# Shaping a nanobody against a Photobacterium protein

The target is a putative transcriptional regulator from Photobacterium, or possibly one domain of it. The site of interest combines helical surface, neighbouring loops and a little strand.

Target sequence: MSEQSDSSINKFVDVYSKLSKHNLADLRAIYHQDIIFEDPAHRVVGWQNLDDYFNRLFKSVKECQFEIHETCFQQDTAYVQWTMTFSHPRLSGGKAREVKGCSCLKYRDGLVIYHRDYFDLGEMLYEGIPLVGGLIRRLKENL

The binder is a 113-residue nanobody, initially without a reliable placement on the target.

Starting sequence: EVQLVESGGGVVQPGGSLRLSCVASRITVSDTNMAWYRQTPGNQRDWLATITDSGYAMYADSVKGRFTVSRDNAKNTVYLQMNSLRPEDTALYYCRDIYGNYWGQGTLVTVSS

Co-folded model of the target and the binder:
């Protein structure tokens, strides 16, 4: 019976499922002040820096939405499978793109103190750049 | 200096209820994440509940459904309502300012028939 973090994981899913540039402040409710956030391109330390990071991110994209799929939890560690749909004016002509990913979350006192995203950075960014993206896709197809 | 003063502990029968209070000075409880912990002799403090600066509450599975954390900003006070108390809830209960890492002195709860 894994009851210990149920409310914490449910809050994470709820906040991210509704996340937009208009409610970024809701992230304060899920992150520890000493959060370490990582993805393939960034490492962000501390809540204030993470807040700044998300605000900059949501100013640069036109749309960004998360669909949360499965979650898996043991002790103080959770894994959350998701699909992100986003658009950026300099990628694929501004068309919406989907990227699948997974987040590793570590909890302390009901709050996320470590968050690492795993996703294909090439799929997210490089394949949407004219010419370079075509080369990358061709290489991937011949592996 | 920051002070957190817990009160409301006492002796209660199994199935009973108590409400703990944590009065803060030199900090504002709505500007930080406040939490409750408990400790038995010889053991580390166990996390029970957190109320965030925005008012969202989170609970350890062992107390979910029985305990409720809340706060009164006008009184600068955080509460822990404990219902359906069990002998294993006997412990010294602490409140904590997570951001500032300040602890209170604790209030003793004894659940015995």
């Amino acid at each position: 019976m894994s009851e210990q973090s149920d409310s914490s994981i449910n809050k994470f899913v709820d906040v991210y499922s509704k996340l937009s540039k208009h409610n970024l402040a809701d992230l304060r409710a899920i992150y520890h002040q000493d959060i370490i956030f990582e993805d393939p391109a960034h490492r962000v330390v501390g809540w204030q820096n993470l807040d700044d990071y998300f605000n900059r991110l949501f100013k640069s994209v036109k749309e960004c939405q998360f669909e949360i799929h499965e979650t898996c939890f043991q002790q103080d560690t959770a894994y959350v499978q998701w699909t992100m749909t986003f658009s950026h004016p300099r990628l694929s002509g501004g068309k919406a793109r989907e990227v699948k990913g997974c987040s590793c979350l570590k909890y302390r006192d009901g709050l996320v103190i470590y968050h690492r995203d795993y996703f294909d950075l090439g799929e997210m960014l490089y394949e949407g750049i004219p010419l370079v993206g075509g080369l990358i896709r061709r290489l991937k197809e011949n592996l | 200096e920051v002070q957190l003063v817990e009160s409301g502990g006492g002796v209660v029968q199994p199935g009973g209820s108590l409400r703990l209070s944590c009065v803060a000075s030199r900090i504002t409880v709505s500007d930080t994440n406040m939490a409750w912990y408990r400790q038995t002799p010889g053991n580390q403090r166990d996390w029970l509940a957190t109320i965030t600066d925005s008012g969202y509450a989170m609970y350890a599975d062992s107390v979910k459904g029985r305990f409720t954390v809340s706060r009164d900003n006008a009184k600068n006070t955080v509460y822990l309502q404990m219902n359906s108390l069990r002998p294993e809830d006997t412990a010294l209960y602490y409140c904590r300012d997570i951001y500032g890492n300040y602890w209170g002195q604790g209030t003793l709860v004894t659940v015995s028939s």

Every structure and binding effect described here is computed, not measured. Residues are numbered sequentially along each chain, not by an antibody scheme. Each mutant is made from, and compared with, the best design so far, called the incumbent.

## 1. p.Ile98Val

Q: Is the p.Ile98Val mutant predicted to bind better than the starting design?

A: No, it is a poorer binder in the model. Valine shortens this CDR3 side chain by one carbon, but neither version docks convincingly, so contacts cannot explain the loss.

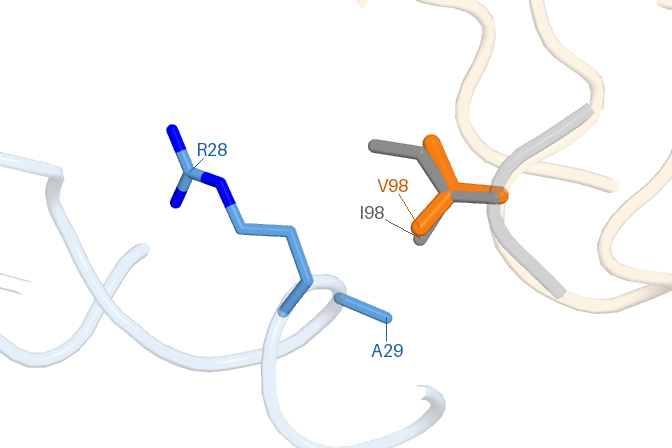
Position 98 with p.Ile98Val near target Arg28 and Ala29, the old binder overlaid on the new pose (old side chain gray, new orange, target residues blue). Here and below, any dashes link polar atoms that lie close in one sampled model; a bond that most other predictions lack is treated as absent in the text.

## 2. p.Ser54Leu + p.Tyr99Ser

Q: Which way does predicted affinity move with p.Ser54Leu + p.Tyr99Ser?

A: Upward, and this mutant becomes the incumbent. A credible pose appears, with Leu54 in CDR2 grazing target Ala29 and Ser99 in CDR3 brushing target Gln33. Added hydrophobic surface at 54 or reduced bulk at 99 may help; their effects cannot be separated.

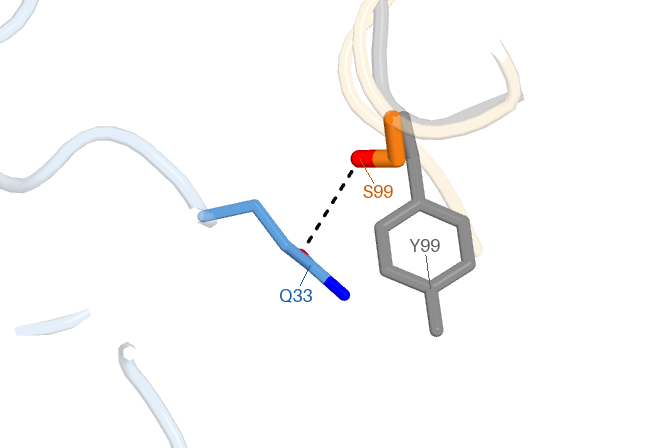
The p.Tyr99Ser replacement beside target Gln33.

## 3. p.Tyr56His + p.Arg96Ile

Q: Can p.Tyr56His + p.Arg96Ile be regarded as beneficial for engaging the target?

A: No, it is predicted to be highly detrimental. In the incumbent, Tyr56 in CDR2 rests against target Lys11, and Arg96 in CDR3 forms a salt bridge with target Asp109. The mutant has no dependable pose, perhaps owing to the smaller ring, the missing charge or both.

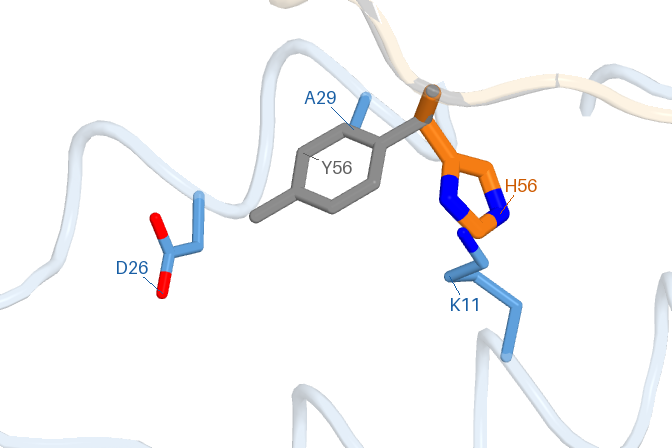
The p.Tyr56His replacement, overlaid on the earlier pose, with target Lys11, Asp26 and Ala29.

## 4. p.Thr50Asn

Q: Does p.Thr50Asn make a better binder than the incumbent?

A: No, it is expected to be far poorer. Thr50 in CDR2 hydrogen-bonds to the backbone of target Asp109, and with asparagine the placement becomes uncertain. Asparagine can also form hydrogen bonds, but its longer reach probably does not fit.

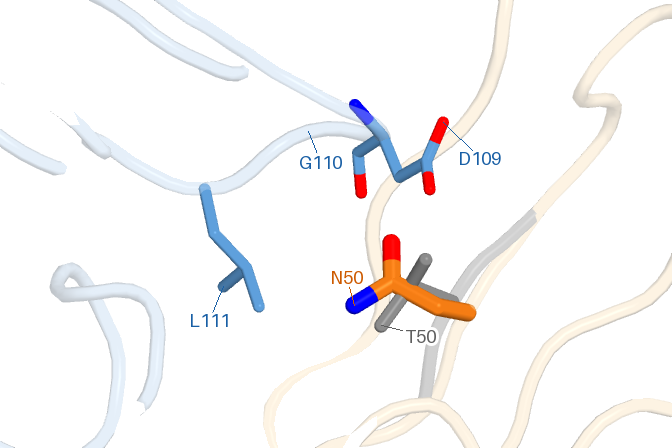
The p.Thr50Asn replacement, overlaid on the earlier pose, with target Asp109, Gly110 and Leu111.

## 5. p.Tyr59Gln + p.Ile98Leu

Q: Where does computed affinity go with p.Tyr59Gln + p.Ile98Leu?

A: Downward. The incumbent's Tyr59 in CDR2 only skims target Ser7, as its Ile98 does target His32 and Asp109. Such light contacts hardly explain why the mutant no longer docks reliably.

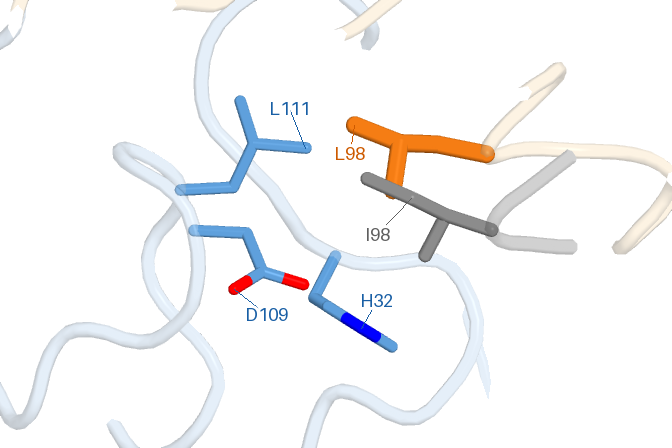
The p.Ile98Leu replacement near target His32, Asp109 and Leu111.

## 6. p.Thr50Ile

Q: Is p.Thr50Ile beneficial for target engagement?

A: No, it is modelled as very harmful. Isoleucine keeps threonine's branching but lacks the hydroxyl for bonding to the target's Asp109 backbone, and no clear pose survives. Together with the asparagine result, this suggests that position 50 needs a compact hydrogen-bonding side chain.

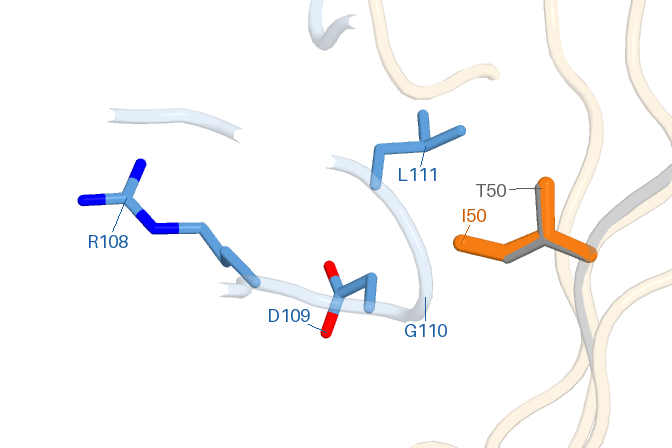
The p.Thr50Ile replacement, overlaid on the earlier pose, with target Arg108 through Leu111.

## 7. p.Asn33Leu

Q: Is the p.Asn33Leu version a better binder than the incumbent?

A: No, it is predicted to be much poorer. Asn33 in CDR1 lies against target Leu111, whereas the mutant cannot be placed with confidence. Despite that hydrophobic neighbour, the flat, polar amide apparently fits better than leucine.

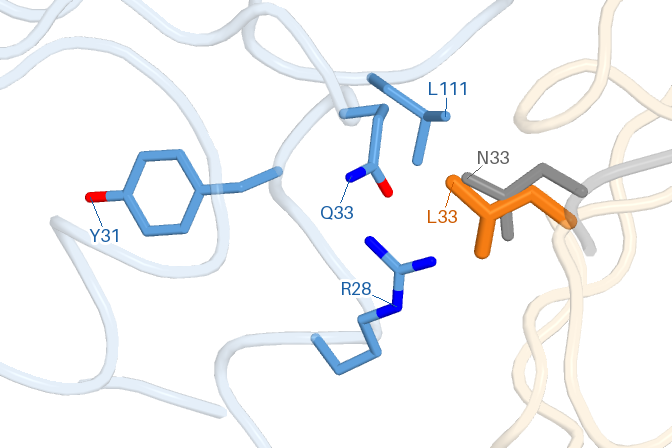
The p.Asn33Leu replacement among target Arg28, Tyr31, Gln33 and Leu111.

## 8. p.Tyr56Trp + p.Met58Phe

Q: In which direction does p.Tyr56Trp + p.Met58Phe shift modelled affinity?

A: Upward, and both CDR2 replacements join the incumbent. Tyr56 lay against target Lys11; Trp56 also reaches target Val15, Asp26, Ala29 and Ile30. Phe58 keeps methionine's contacts with target Ser8, Lys11 and Gly110, adding Ser7 and Leu111. Broad rings plausibly cover this largely helical surface more fully, though neither can be credited alone.

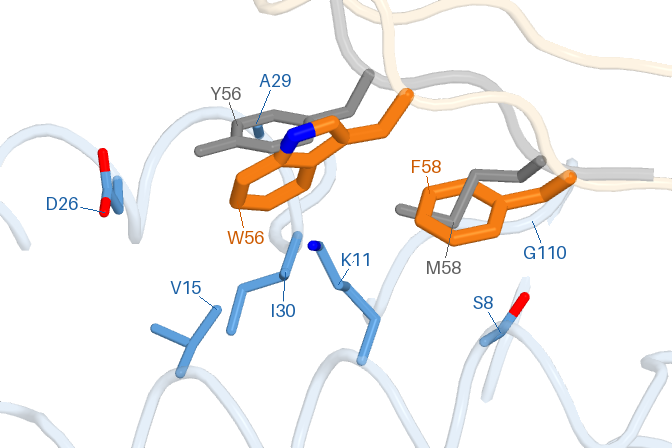
The p.Tyr56Trp + p.Met58Phe pair with target Ser8, Lys11, Val15, Asp26, Ala29, Ile30 and Gly110.

## 9. p.Thr52Lys + p.Leu54Val

Q: Does target engagement benefit from p.Thr52Lys + p.Leu54Val?

A: No, it is expected to suffer greatly. The incumbent's Thr52 and Leu54 in CDR2 both sit against target Ala29, and Leu54 now also meets target Asp26. The mutant's pose is unresolved: a long, charged lysine may crowd this spot, while valine may fall short.

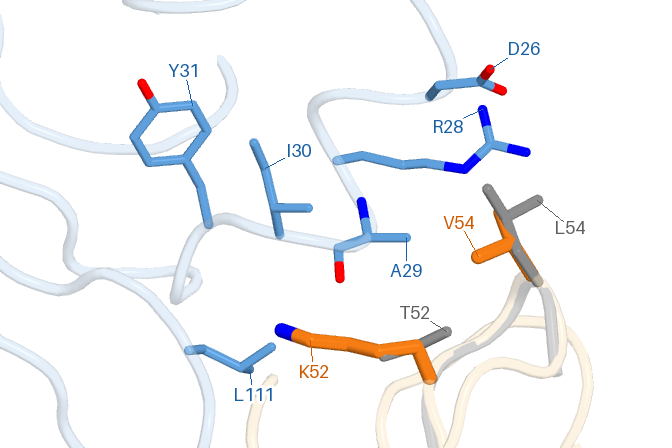
The p.Thr52Lys + p.Leu54Val pair, overlaid on the earlier pose, near target Asp26, Arg28 and Ala29.

## 10. p.Arg96Tyr

Q: Would p.Arg96Tyr bind better than the incumbent?

A: No, its computed binding is far poorer. Neutral tyrosine cannot reproduce the salt bridge from binder Arg96 to target Asp109, a likely reason the docking becomes unreliable.

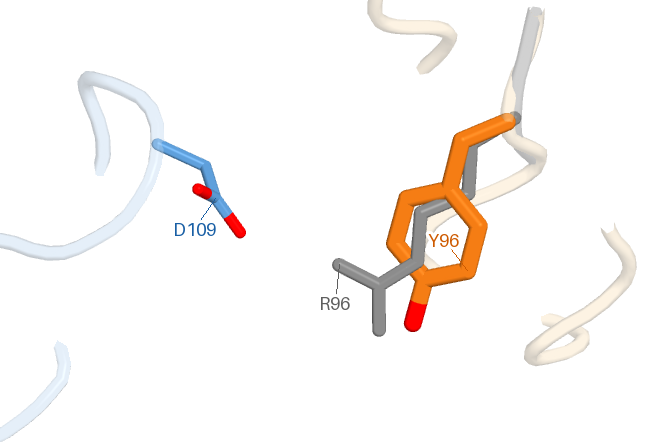
The p.Arg96Tyr replacement, overlaid on the earlier pose, beside target Asp109.

## 11. p.Phe58Gln

Q: Which way does p.Phe58Gln take predicted affinity?

A: Sharply downward. Binder Phe58 spans target Ser7, Ser8, Lys11, Gly110 and Leu111. Flexible, polar glutamine presumably cannot replace the ring's packing between helix and loop, and no trustworthy pose remains.

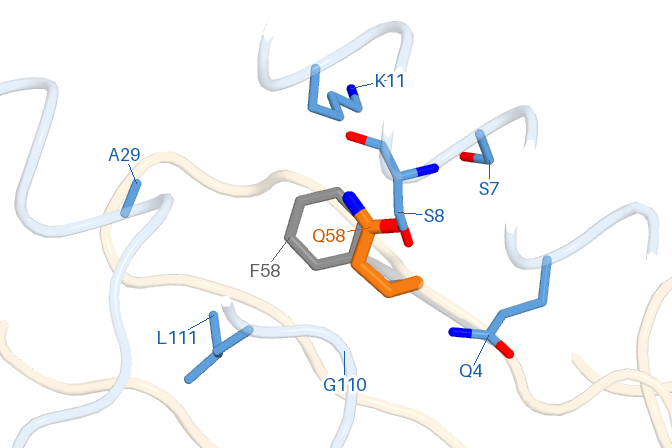
The p.Phe58Gln replacement near target Ser7, Ser8, Lys11, Gly110 and Leu111.

## 12. p.Ser99Glu

Q: Can we count p.Ser99Glu as beneficial for engagement?

A: No, it is predicted to be detrimental. Where Ser99 brushed target Gln33, Glu99 presses against it and forms a salt bridge with target Arg28. Binder Asp61 and Lys64 gain contacts with target Ser2 and Glu3, and binder Tyr59's backbone hydrogen bond moves from target Ser5 to Gln4. However, binder Trp56 loses target Asp26, and Phe58 loses target Leu111. The new charge pair may not repay the cost of this shift and of stripping water from glutamate.

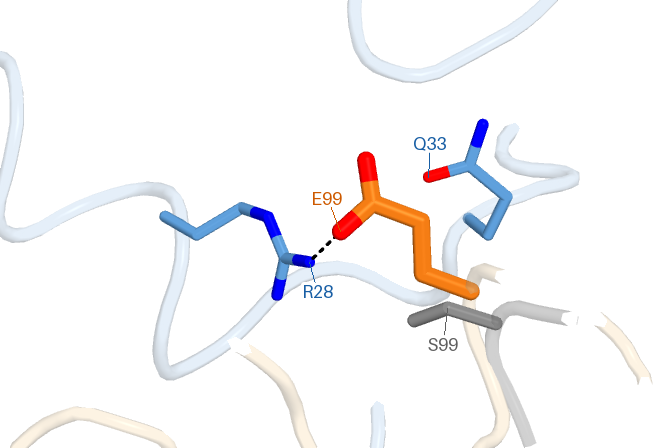
The p.Ser99Glu replacement with target Arg28 and Gln33.

## 13. p.Arg96Tyr + p.Ser99His

Q: Is p.Arg96Tyr + p.Ser99His a better binder than the incumbent?

A: No, it is modelled as poorer. His99 reaches further than serine, lying against the target's Arg28, Gln33 and Trp47, and binder Asn33 gains a hydrogen bond to the Arg28 backbone. But Tyr96 finds no stable partner, and target Asp109 loses its salt bridge, its packing with binder Tyr37 and its backbone bond to binder Trp47. Binder Trp56 also leaves target Asp26. The drop is smaller than with p.Arg96Tyr alone, so histidine may partly compensate.

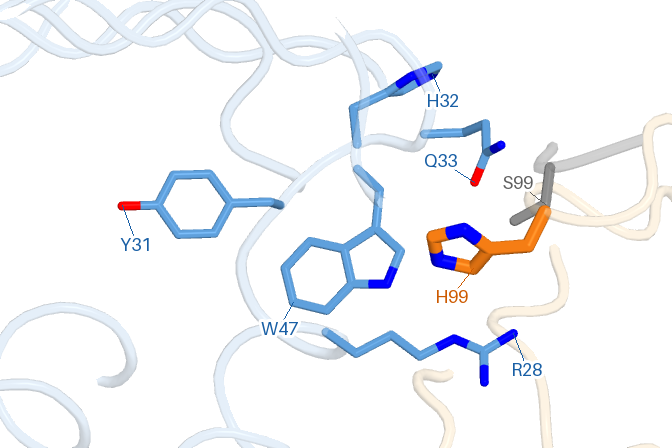
The p.Ser99His replacement with target Arg28, Tyr31, His32, Gln33 and Trp47.

## 14. p.Thr52Gly

Q: How does expected affinity move with p.Thr52Gly?

A: Steeply downward. Glycine removes the side chain that meets target Ala29 and may loosen CDR2, leaving the binder without a definite placement.

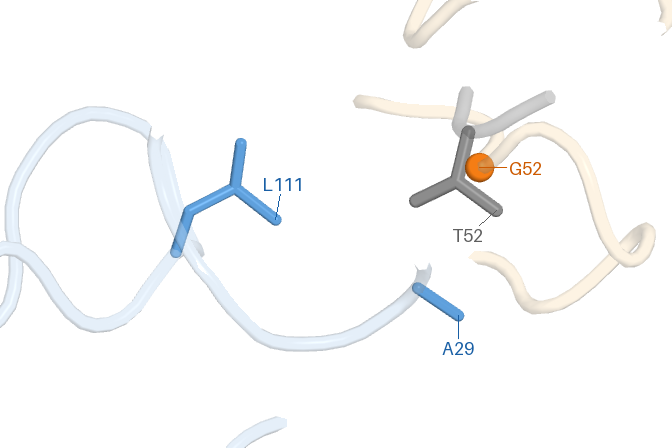
The p.Thr52Gly replacement near target Ala29 and Leu111.

## 15. p.Asn33Trp + p.Phe58Gln

Q: Does p.Asn33Trp + p.Phe58Gln help the binder engage the target?

A: No, the predicted harm is large. The incumbent's Asn33 meets target Leu111 and its Phe58 bridges helix and loop, while the mutant has no convincing pose. Tryptophan may be too bulky, but p.Phe58Gln alone could account for the result.

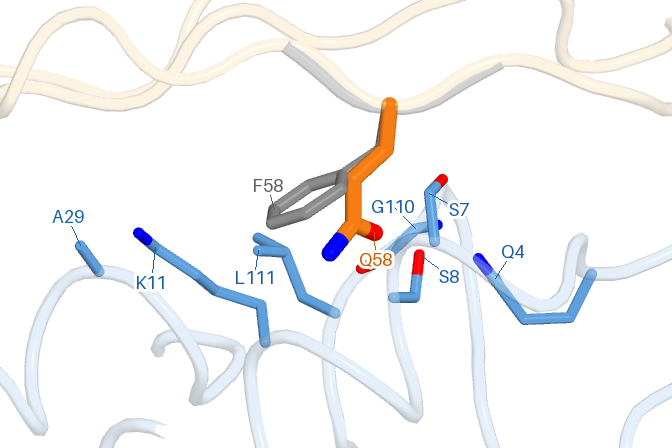
The p.Phe58Gln replacement, overlaid on the earlier pose, near target Ser7, Ser8, Lys11 and Gly110.

## 16. p.Asp53Ser

Q: Does the p.Asp53Ser version bind better than the incumbent?

A: Yes, it is predicted to bind far better, and it becomes the incumbent. Asp53 in CDR2 lay against target Arg28 in a salt bridge; Ser53 only grazes target Arg28 and Ala29. Meanwhile, binder Asn33 gains a hydrogen bond to the Arg28 backbone, and binder Ile98 settles against target Leu111. Binder Trp47 loses its bond to the target's Asp109 backbone, and Trp56 and Phe58 lose target Asp26 and Leu111, respectively. A small, neutral residue may let the loops seat better, although these mixed changes do not fully explain so large a gain.

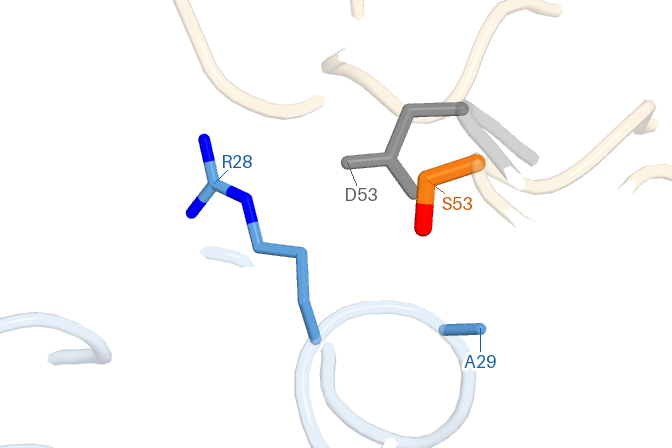
The p.Asp53Ser replacement beside target Arg28 and Ala29.

## The resulting design

The best design is mutant 16, carrying p.Asp53Ser + p.Ser54Leu + p.Tyr56Trp + p.Met58Phe + p.Tyr99Ser. It is predicted to bind far better than the start, with a confidently modelled interface.

Final sequence: EVQLVESGGGVVQPGGSLRLSCVASRITVSDTNMAWYRQTPGNQRDWLATITSLGWAFYADSVKGRFTVSRDNAKNTVYLQMNSLRPEDTALYYCRDISGNYWGQGTLVTVSS

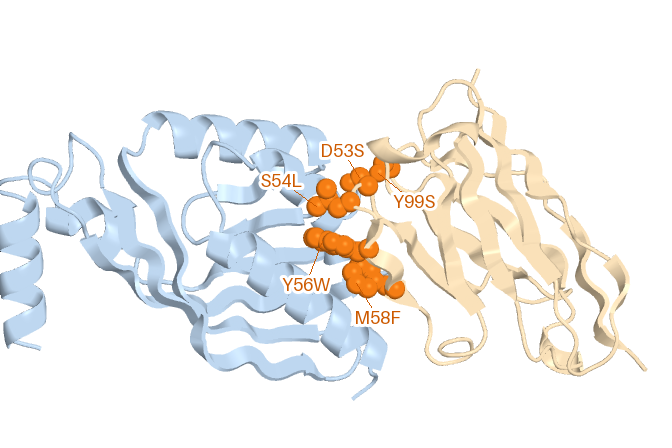
The whole final complex, target pale blue and binder pale orange, with side chains that differ from the start as orange spheres.

## What this target wants

The predictions favor a polar grip on target Asp109: a positive charge from binder Arg96 and a compact hydroxyl from Thr50. The binder's framework supports this, with Tyr37 hydrogen-bonding to Asp109 and Trp47 lying against Asp109 and Gly110.

They also favor broad aromatics at binder positions 56 and 58, around target Lys11, with Thr52 and Leu54 covering target Ala29. Binder Asn33 supplies a small amide for the target's Arg28 backbone, Ile98 provides hydrophobic packing against target His32 and Leu111, and Tyr59 adds a backbone bond to target Gln4.

Small, neutral serine is preferred at binder positions 53 and 99. Acidic residues at either form a salt bridge with target Arg28 yet lower predicted affinity, so a charge pair is no guarantee of gain. The predictions likewise argue against removing the charge at 96, the hydroxyl at 50, the side chain at 52 or the ring at 58, and against making position 33 hydrophobic.